Side-chain replacements in a nanobody against a putative molybdopterin converting factor subunit

The surface covered by this nanobody ran from the target's N-terminus, across a strand and the loop after it, to a largely nonpolar helix face and the turn at its end. The target was the putative molybdopterin converting factor, subunit 1, of Lentilactobacillus parafarraginis. All structures and binding effects described here were computed, not measured.

Target sequence: MMEVPIKLFAMLQEQLGPEVVISLPDSVTPSLIKTAMATVYPTAKASIDTARVAINQTFAVENQRYRLTAHDEVAIIPPVSGG

Starting nanobody: QVQLQESGGGLVAAGGSLRLSCAASGNTSYILPMGWYRQAPGKERELVASIYLGVSTDYADSVKGRFTISRDNAKNTVYLAMASLKPEDTAVYYCAAEAMIPLGPNSPRPRRIMYWGQGTQVTVSS

A model of the two together, with the target as the first chain:
Amino acid sequence: MMEVPIKLFAMLQEQLGPEVVISLPDSVTPSLIKTAMATVYPTAKASIDTARVAINQTFAVENQRYRLTAHDEVAIIPPVSGG
Amino acid sequence: QVQLQESGGGLVAAGGSLRLSCAASGNTSYILPMGWYRQAPGKERELVASIYLGVSTDYADSVKGRFTISRDNAKNTVYLAMASLKPEDTAVYYCAAEAMIPLGPNSPRPRRIMYWGQGTQVTVSS
Repeated sequence: MMEVPIKLFAMLQEQLGPEVVISLPDSVTPSLIKTAMATVYPTAKASIDTARVAINQTFAVENQRYRLTAHDEVAIIPPVSGG
Repeated sequence: QVQLQESGGGLVAAGGSLRLSCAASGNTSYILPMGWYRQAPGKERELVASIYLGVSTDYADSVKGRFTISRDNAKNTVYLAMASLKPEDTAVYYCAAEAMIPLGPNSPRPRRIMYWGQGTQVTVSS
């Protein structure tokens, strides 16, 4: 288990602030990160569900497992309306 | 509030097996990891095994390959299957669960709350 800062943008930043710190296991997937976030912040679940996870400024691959370190940057980025 | 109830402890000969159960009740939807800790006489309580959101497991080095943690989501119950038991495994085993409670947008760190069961004794005779 490690404490992971997660950067938030757009509506997530407005709802929850620019950064939150949550406990995660060292080995994660994008789905696990989003499920953990929605568990801690259930009122933001809808926004989290539509967002994408980025690790070190690169969108994470949905089925890929990542081993996080203290040097890694995690962000949750809401979609841009294609509208 | 969350209540945790352990069961399945007892006396077993070395080399034997036991299965501990921990039933969670109350407001369980906010729990991230659940797990098992143990405390032997004269020693500090130590983590044995944990399971995060039902999918990611972690084990103490001393129990790897012998103990298996699992969760039945339908019953809100976590299990510890203990095999190849040794006298050194003798301890009170406690179920634990952790929730994280947000404090608001100006507080980036949620409050962590640990819930504990009352413990179940495991005794391994030589």

Numbering is sequential along each chain, with no antibody scheme applied. At the start, binder Tyr52 in CDR2 lay against target Met1, Ser23, Leu24, Pro25, Leu32 and Ala36, and hydrogen-bonded to the Ser23 backbone. Binder Leu32 and Leu53 covered the helix, while CDR3 stretched from target Glu3 and Val21 to Val40 and Tyr41. Every replacement was made in the binder and compared with the parent, meaning the best design up to that point.

Trial 1. The p.Tyr52Phe/p.Arg109Tyr/p.Pro110Ile variant was predicted to bind about as strongly as the parent, which was kept. Phe52 preserved the ring's packing but had no hydroxyl for the target Ser23 backbone. In CDR3, Tyr109 gave up the arginine's salt bridge to target Glu3, while Ile110 touched target Val40 and Tyr41. Those polar contacts seemed dispensable in this combination, although gains elsewhere could have masked their loss.

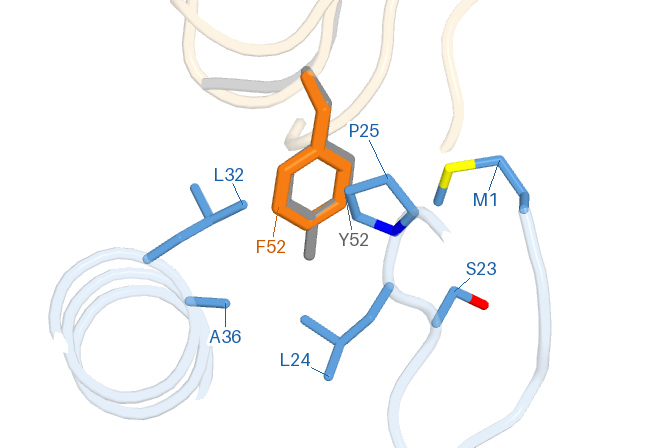
The p.Tyr52Phe replacement among target Met1, Ser23, Leu24, Pro25, Leu32 and Ala36, with the old side chain gray, the new one orange and target residues blue. The close-ups each come from a single predicted structure, whose polar contacts are dashed; the text counts only contacts that most of the models share.

Trial 2. The p.Pro110Glu change hurt predicted binding badly and was dropped. The proline had rested on target Val40, whereas the glutamate only brushed target Val21, Ile22 and Ser23. Binder Met100 also lost its packing on target Ile22 and Val40. A carboxylate is costly to bury without a partner, so it probably unsettled this nonpolar part of the interface.

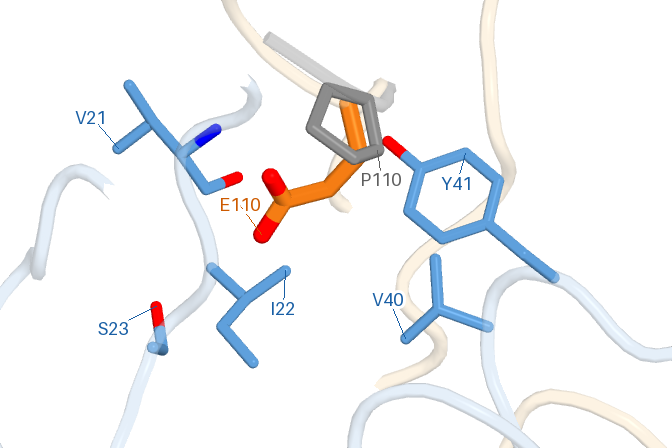
The p.Pro110Glu replacement near target Val21, Ile22, Ser23, Val40 and Tyr41.

Trial 3. In the p.Tyr52His variant, the binder's modelled hold on the target was far weaker, and the parent stayed. No reliable bound arrangement emerged, so the histidine's contacts could not be read. Since phenylalanine had been tolerated in trial 1, the likely trouble was putting a smaller, more polar ring on the greasy patch around target Leu24, Pro25 and Leu32.

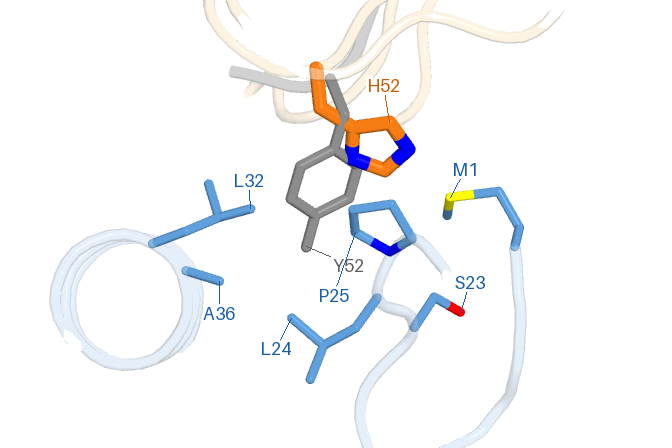
The p.Tyr52His replacement laid onto the parent's pose, beside target Met1, Ser23, Leu24, Pro25, Leu32 and Ala36.

Trial 4. For the p.Glu98Phe variant, the predicted strength of binding grew, and it became the parent. At this position near the start of CDR3, glutamate had hardly reached target Ser23. Phenylalanine packed against both Ser23 and Met1, and binder Tyr30 and Leu32 gained contact with target Val40. An aromatic face is a good match for methionine, and removing a poorly used charge may also have helped.

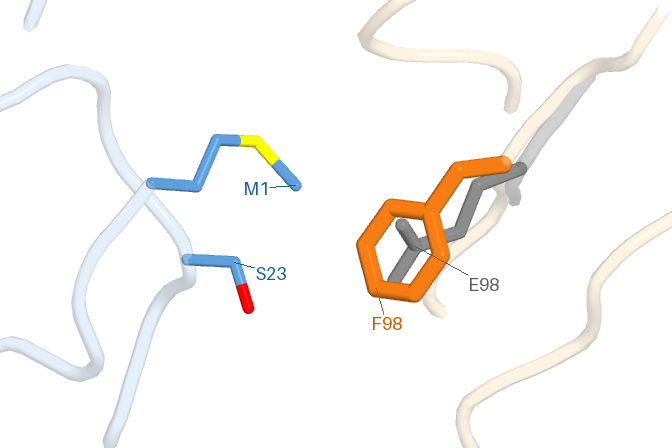
The p.Glu98Phe replacement beside target Met1 and Ser23.

Trial 5. Judged against the parent, p.Ser56Phe/p.Phe98Asn/p.Pro102Tyr conferred greatly diminished predicted binding and was discarded. The complex could not be modelled with confidence. The variant removed the new ring from target Met1 and added bulk where binder Ser56 had met target Pro25 and binder Pro102 had met Val40 and Tyr41. Lost packing or crowding could have been responsible, but the replacements were not separated.

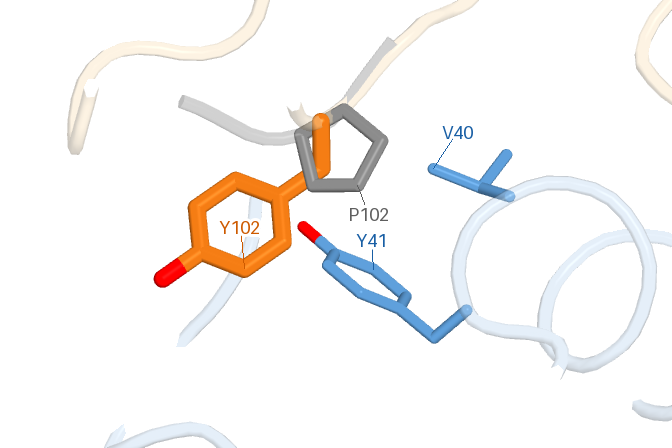
The p.Pro102Tyr replacement superimposed on the parent's pose, next to target Val40 and Tyr41.

Trial 6. The p.Ser29Trp/p.Tyr52Ala/p.Ser56Asp variant was expected to bind far less strongly than the parent and was not kept. Its position on the target was uncertain. Alanine could hardly fill the space of the Tyr52 ring, making it the obvious suspect. However, a bulky tryptophan in CDR1 near target Thr39, or a new charge near target Pro25, might also have contributed.

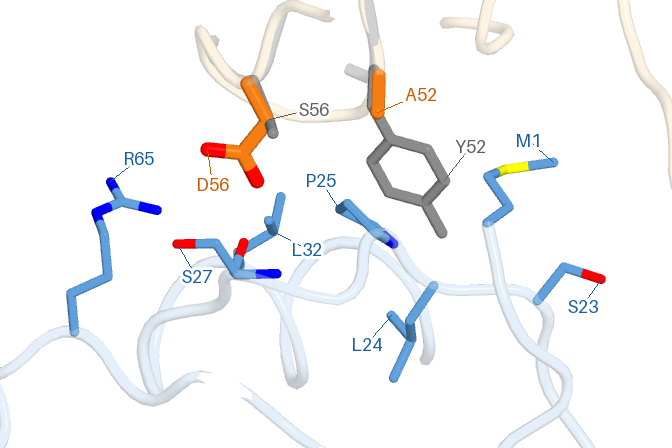
The p.Tyr52Ala/p.Ser56Asp replacements laid onto the parent's pose, with target Met1, Ser23, Leu24, Pro25, Ser27, Leu32 and Arg65.

Trial 7. The p.Pro110Ala change helped predicted binding and was carried forward. Alanine itself only grazed target Val40 and Tyr41, but the contacts of the surrounding loop shifted. Binder Pro108 and Arg109 let go of target Val21, and binder Pro102 of Val40. In exchange, the binder Pro105 backbone hydrogen-bonded to target Thr43, and binder Asn106 packed and hydrogen-bonded with target Gln15. Releasing the proline's backbone constraint plausibly let CDR3 settle into a better position.

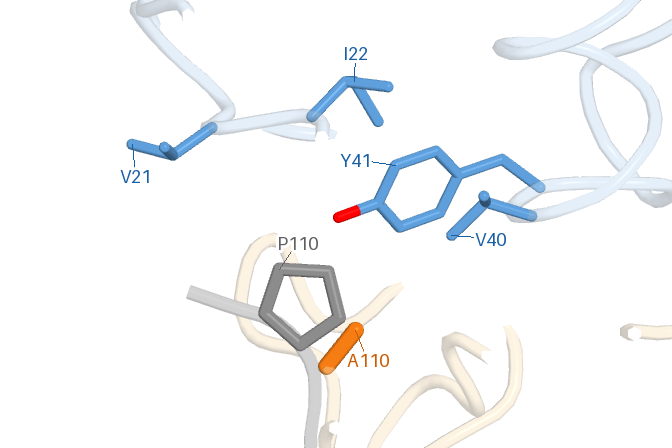
The p.Pro110Ala replacement near target Val21, Ile22, Val40 and Tyr41.

Trial 8. In the p.Pro33Ser/p.Phe98Tyr/p.Gly104Ser variant, the computed hold on the target was stronger, so this became the parent. Tyr98 kept the packing on target Met1 and Ser23 and added a hydrogen bond to Ser23. In CDR1, Ser33 touched Met1 as proline had, while CDR3 position 104 made no lasting contact before or after. Binder Pro102 regained target Val40, and the binder Ser107 backbone bonded to target Tyr41. The Tyr98 hydroxyl was an attractive explanation, but no variant isolated it.

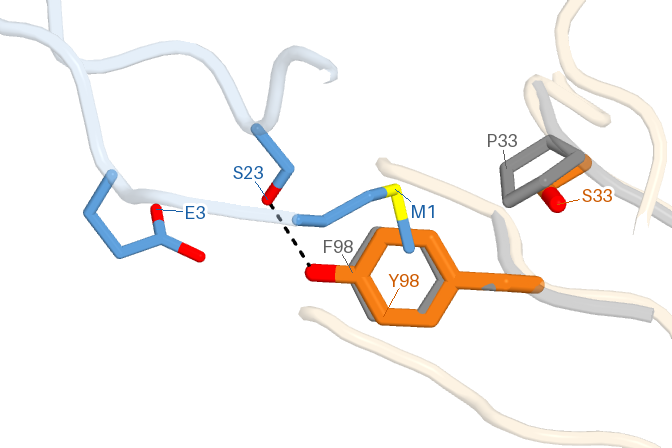
The p.Phe98Tyr/p.Pro33Ser replacements beside target Met1, Glu3 and Ser23.

Trial 9. For the p.Arg109Phe variant, the predicted strength of binding persisted at about the same level, and the parent was retained. By this stage the arginine no longer paired with target Glu3 and merely skimmed target Tyr41. Phenylalanine did no more. With so little contact, the choice between a charge and a ring apparently mattered little.

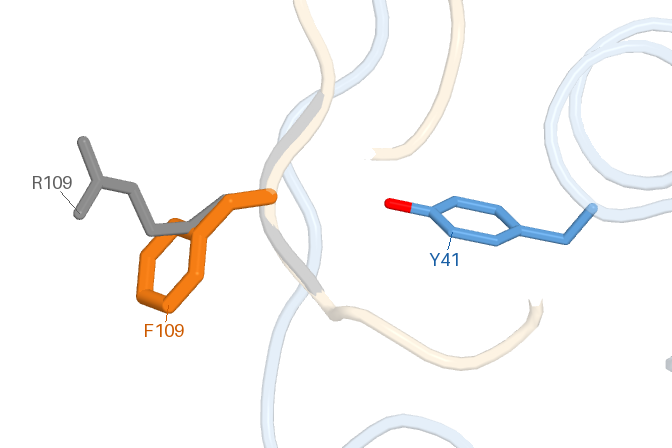
The p.Arg109Phe replacement near target Tyr41.

Trial 10. Relative to the parent, p.Ala110Phe conferred much poorer modelled binding and was set aside. The ring packed on target Val21, away from Val40 and Tyr41, where the alanine had sat. Hydrogen bonds were lost from binder Pro105 to target Thr43, from binder Pro108 to target Tyr41, and from binder Arg112 to the target Val21 backbone. Isoleucine had been accommodated in trial 1, in a different background, but the larger ring seemed to push the loop off its anchors.

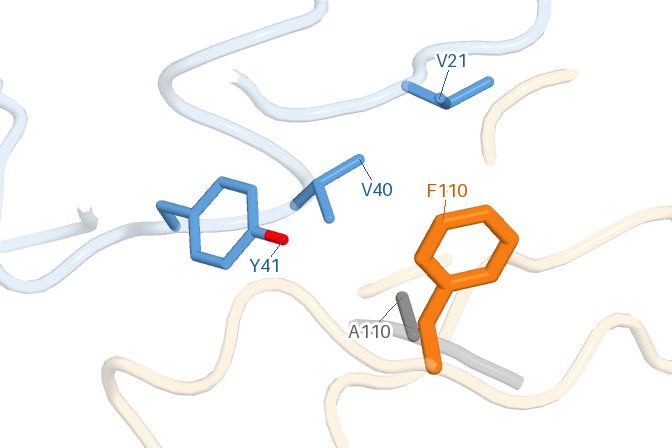
The p.Ala110Phe replacement among target Val21, Val40 and Tyr41.

Trial 11. The p.Leu53Phe variant was predicted to bind far more weakly than the parent, so leucine stayed. Phenylalanine kept this CDR2 position's contacts with Leu32, Thr35 and Ala36 on the target helix and even reached Thr39. The binder's own Leu32, however, lost target Ala36. The ring may have crowded a snug fit, although the contacts alone did not explain so large a drop.

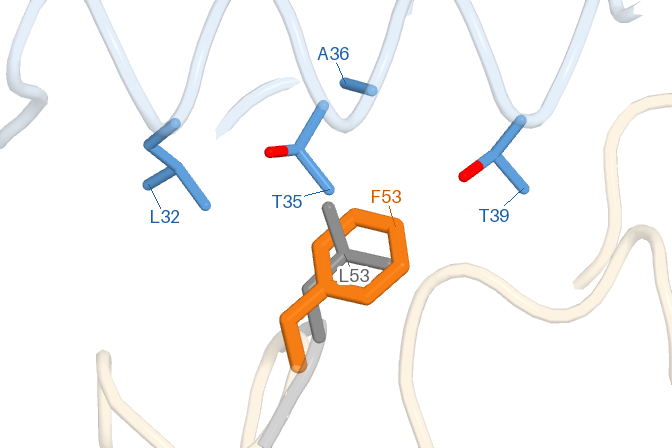
The p.Leu53Phe replacement against target Leu32, Thr35, Ala36 and Thr39.

Trial 12. The p.Ser29Leu/p.Tyr30His/p.Tyr52Asp change severely hurt predicted binding and was rejected. No dependable model of the complex resulted. Aspartate put a short, charged side chain where Tyr52 had covered mostly nonpolar target surface, which fitted the earlier results at that position. The CDR1 replacements, near target Thr39, Val40 and Pro42, could not be cleared on this trial alone.

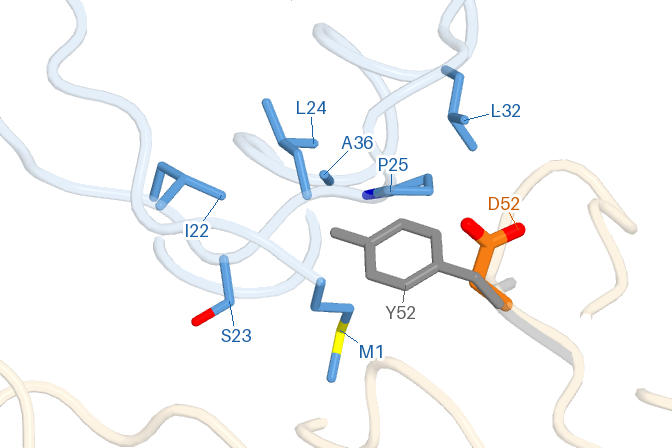
The p.Tyr52Asp replacement overlaid on the parent's pose, with target Met1, Ile22, Ser23, Leu24, Pro25, Leu32 and Ala36.

Trial 13. In the p.Tyr30Arg variant, the predicted hold on the target was essentially unchanged, and the parent remained. Tyrosine had lain on target Val40 and Pro42, while arginine kept only Pro42. The binder Pro105 backbone also lost its bond to target Thr43. Tolerance of a charge suggested that position 30 sat at the rim, where a side chain can stay partly in water.

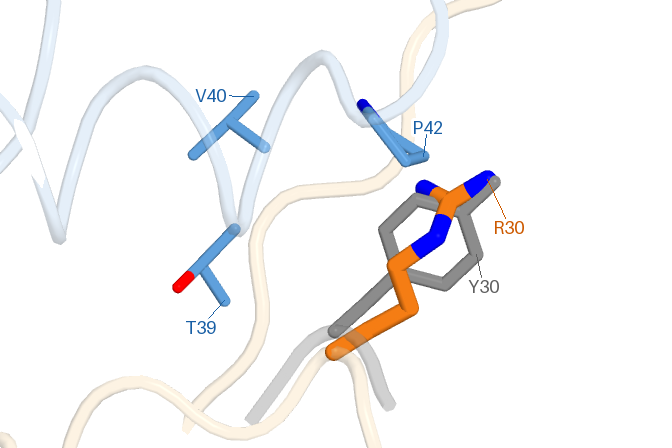
The p.Tyr30Arg replacement near target Thr39, Val40 and Pro42.

Trial 14. For the p.Asn106Arg variant, computed binding strength held roughly steady, and it was not adopted. Asparagine had hydrogen-bonded to target Gln15 and Thr43 and packed on Gln15 and Leu16. Arginine made only glancing contact with Gln15 and Leu16, and the bond from binder Ser107 to target Tyr41 disappeared. Such bonds may be worth little when water can readily take their place.

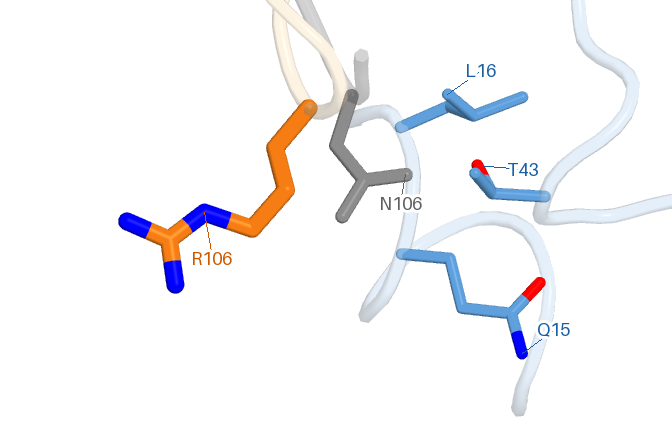
The p.Asn106Arg replacement near target Gln15, Leu16 and Thr43.

Trial 15. Judged against the parent, p.Tyr30His conferred no clear change in predicted binding, so tyrosine was kept. Histidine stayed on target Pro42 and traded the Val40 packing for a hydrogen bond to the target Thr39 backbone. Because this replacement was tolerated alone, it was unlikely to have been the main problem in trial 12, which pointed further toward Asp52.

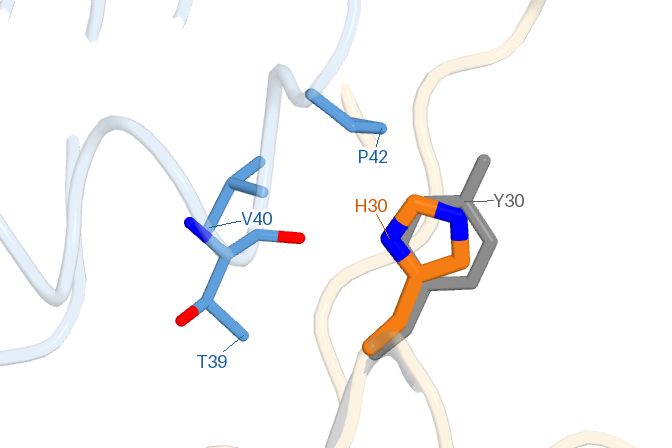
The p.Tyr30His replacement beside target Thr39, Val40 and Pro42.

Trial 16. The p.Asn106Tyr variant was modelled as binding about as strongly as the parent, which again stayed. The ring rested on target Thr43 but gave up the asparagine's hydrogen bonds and its contact with target Gln15 and Leu16. Binder Ser107 again lost target Tyr41. Together with trial 14, this suggested that position 106 was permissive despite its well-connected appearance.

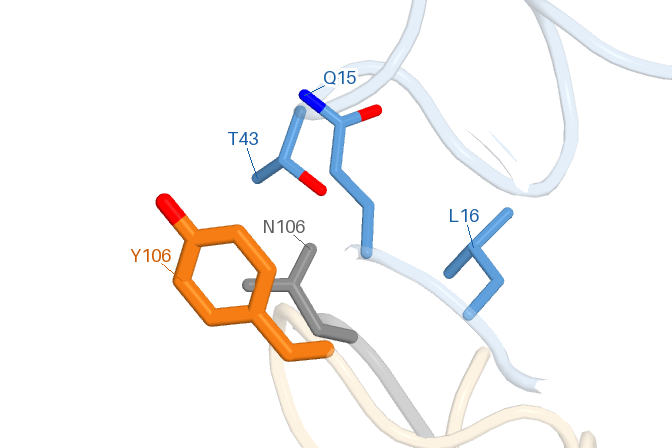
The p.Asn106Tyr replacement near target Gln15, Leu16 and Thr43.

Trial 17. The p.Tyr98Ile/p.Asn106Arg/p.Pro108Gly change hurt predicted binding and was not carried forward. Ile98 still touched target Met1 but lost both the packing and the hydrogen bond at Ser23. Gly108 kept the backbone bond to target Tyr41 and added one to target Leu16, while Arg106 hardly reached Gln15. Binder Pro102, Ser107 and Arg112 lost contacts with target Val40, Tyr41 and Val21, respectively. Since Arg106 alone had been neutral, the missing ring or a floppier loop was the likelier cause.

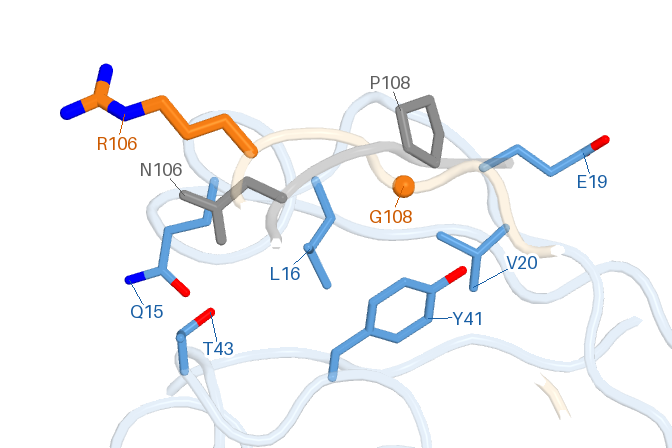
The p.Pro108Gly/p.Asn106Arg replacements with target Gln15, Leu16, Glu19, Val20, Tyr41 and Thr43.

The best design overall was the one from trial 8, carrying p.Pro33Ser/p.Glu98Tyr/p.Gly104Ser/p.Pro110Ala relative to the start. It was predicted to bind far better than the starting nanobody, and its interface was modelled with confidence.

Final nanobody: QVQLQESGGGLVAAGGSLRLSCAASGNTSYILSMGWYRQAPGKERELVASIYLGVSTDYADSVKGRFTISRDNAKNTVYLAMASLKPEDTAVYYCAAYAMIPLSPNSPRARRIMYWGQGTQVTVSS

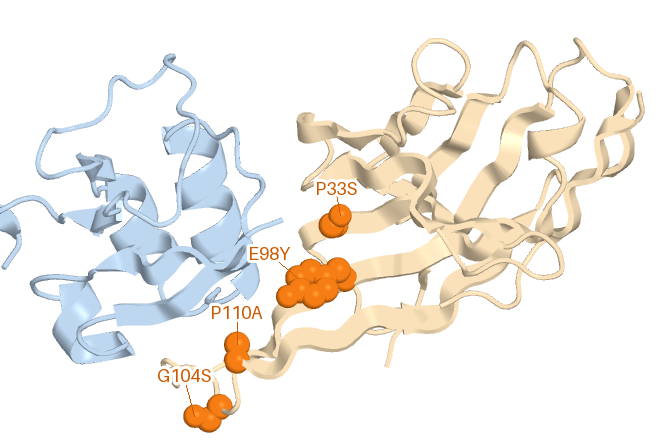
The whole final complex, with the target pale blue, the binder pale orange and side chains that differ from the start as orange spheres.

Taken together, the predictions favored a large, mostly nonpolar aromatic ring at binder position 52, over the target patch from Met1 to Leu24, Pro25 and Ala36. They favored another ring at 98 against target Met1 and Ser23, where phenylalanine helped by itself and tyrosine added a hydrogen bond. Leucine at 53 suited the target helix, and alanine at 110 appeared to let CDR3 make its backbone bonds to target Tyr41 and Thr43. Binder Leu32, Met100 and Pro102 completed the packing around target Val40, and binder Arg112 paired with target Glu3, though none of these was tested alone.

Binder positions 30, 106 and 109 accepted quite different side chains with no predicted gain. The predictions argued against small or strongly polar residues at 52, giving up the ring at 98, phenylalanine at 53, and either an acid or a bulky ring at 110.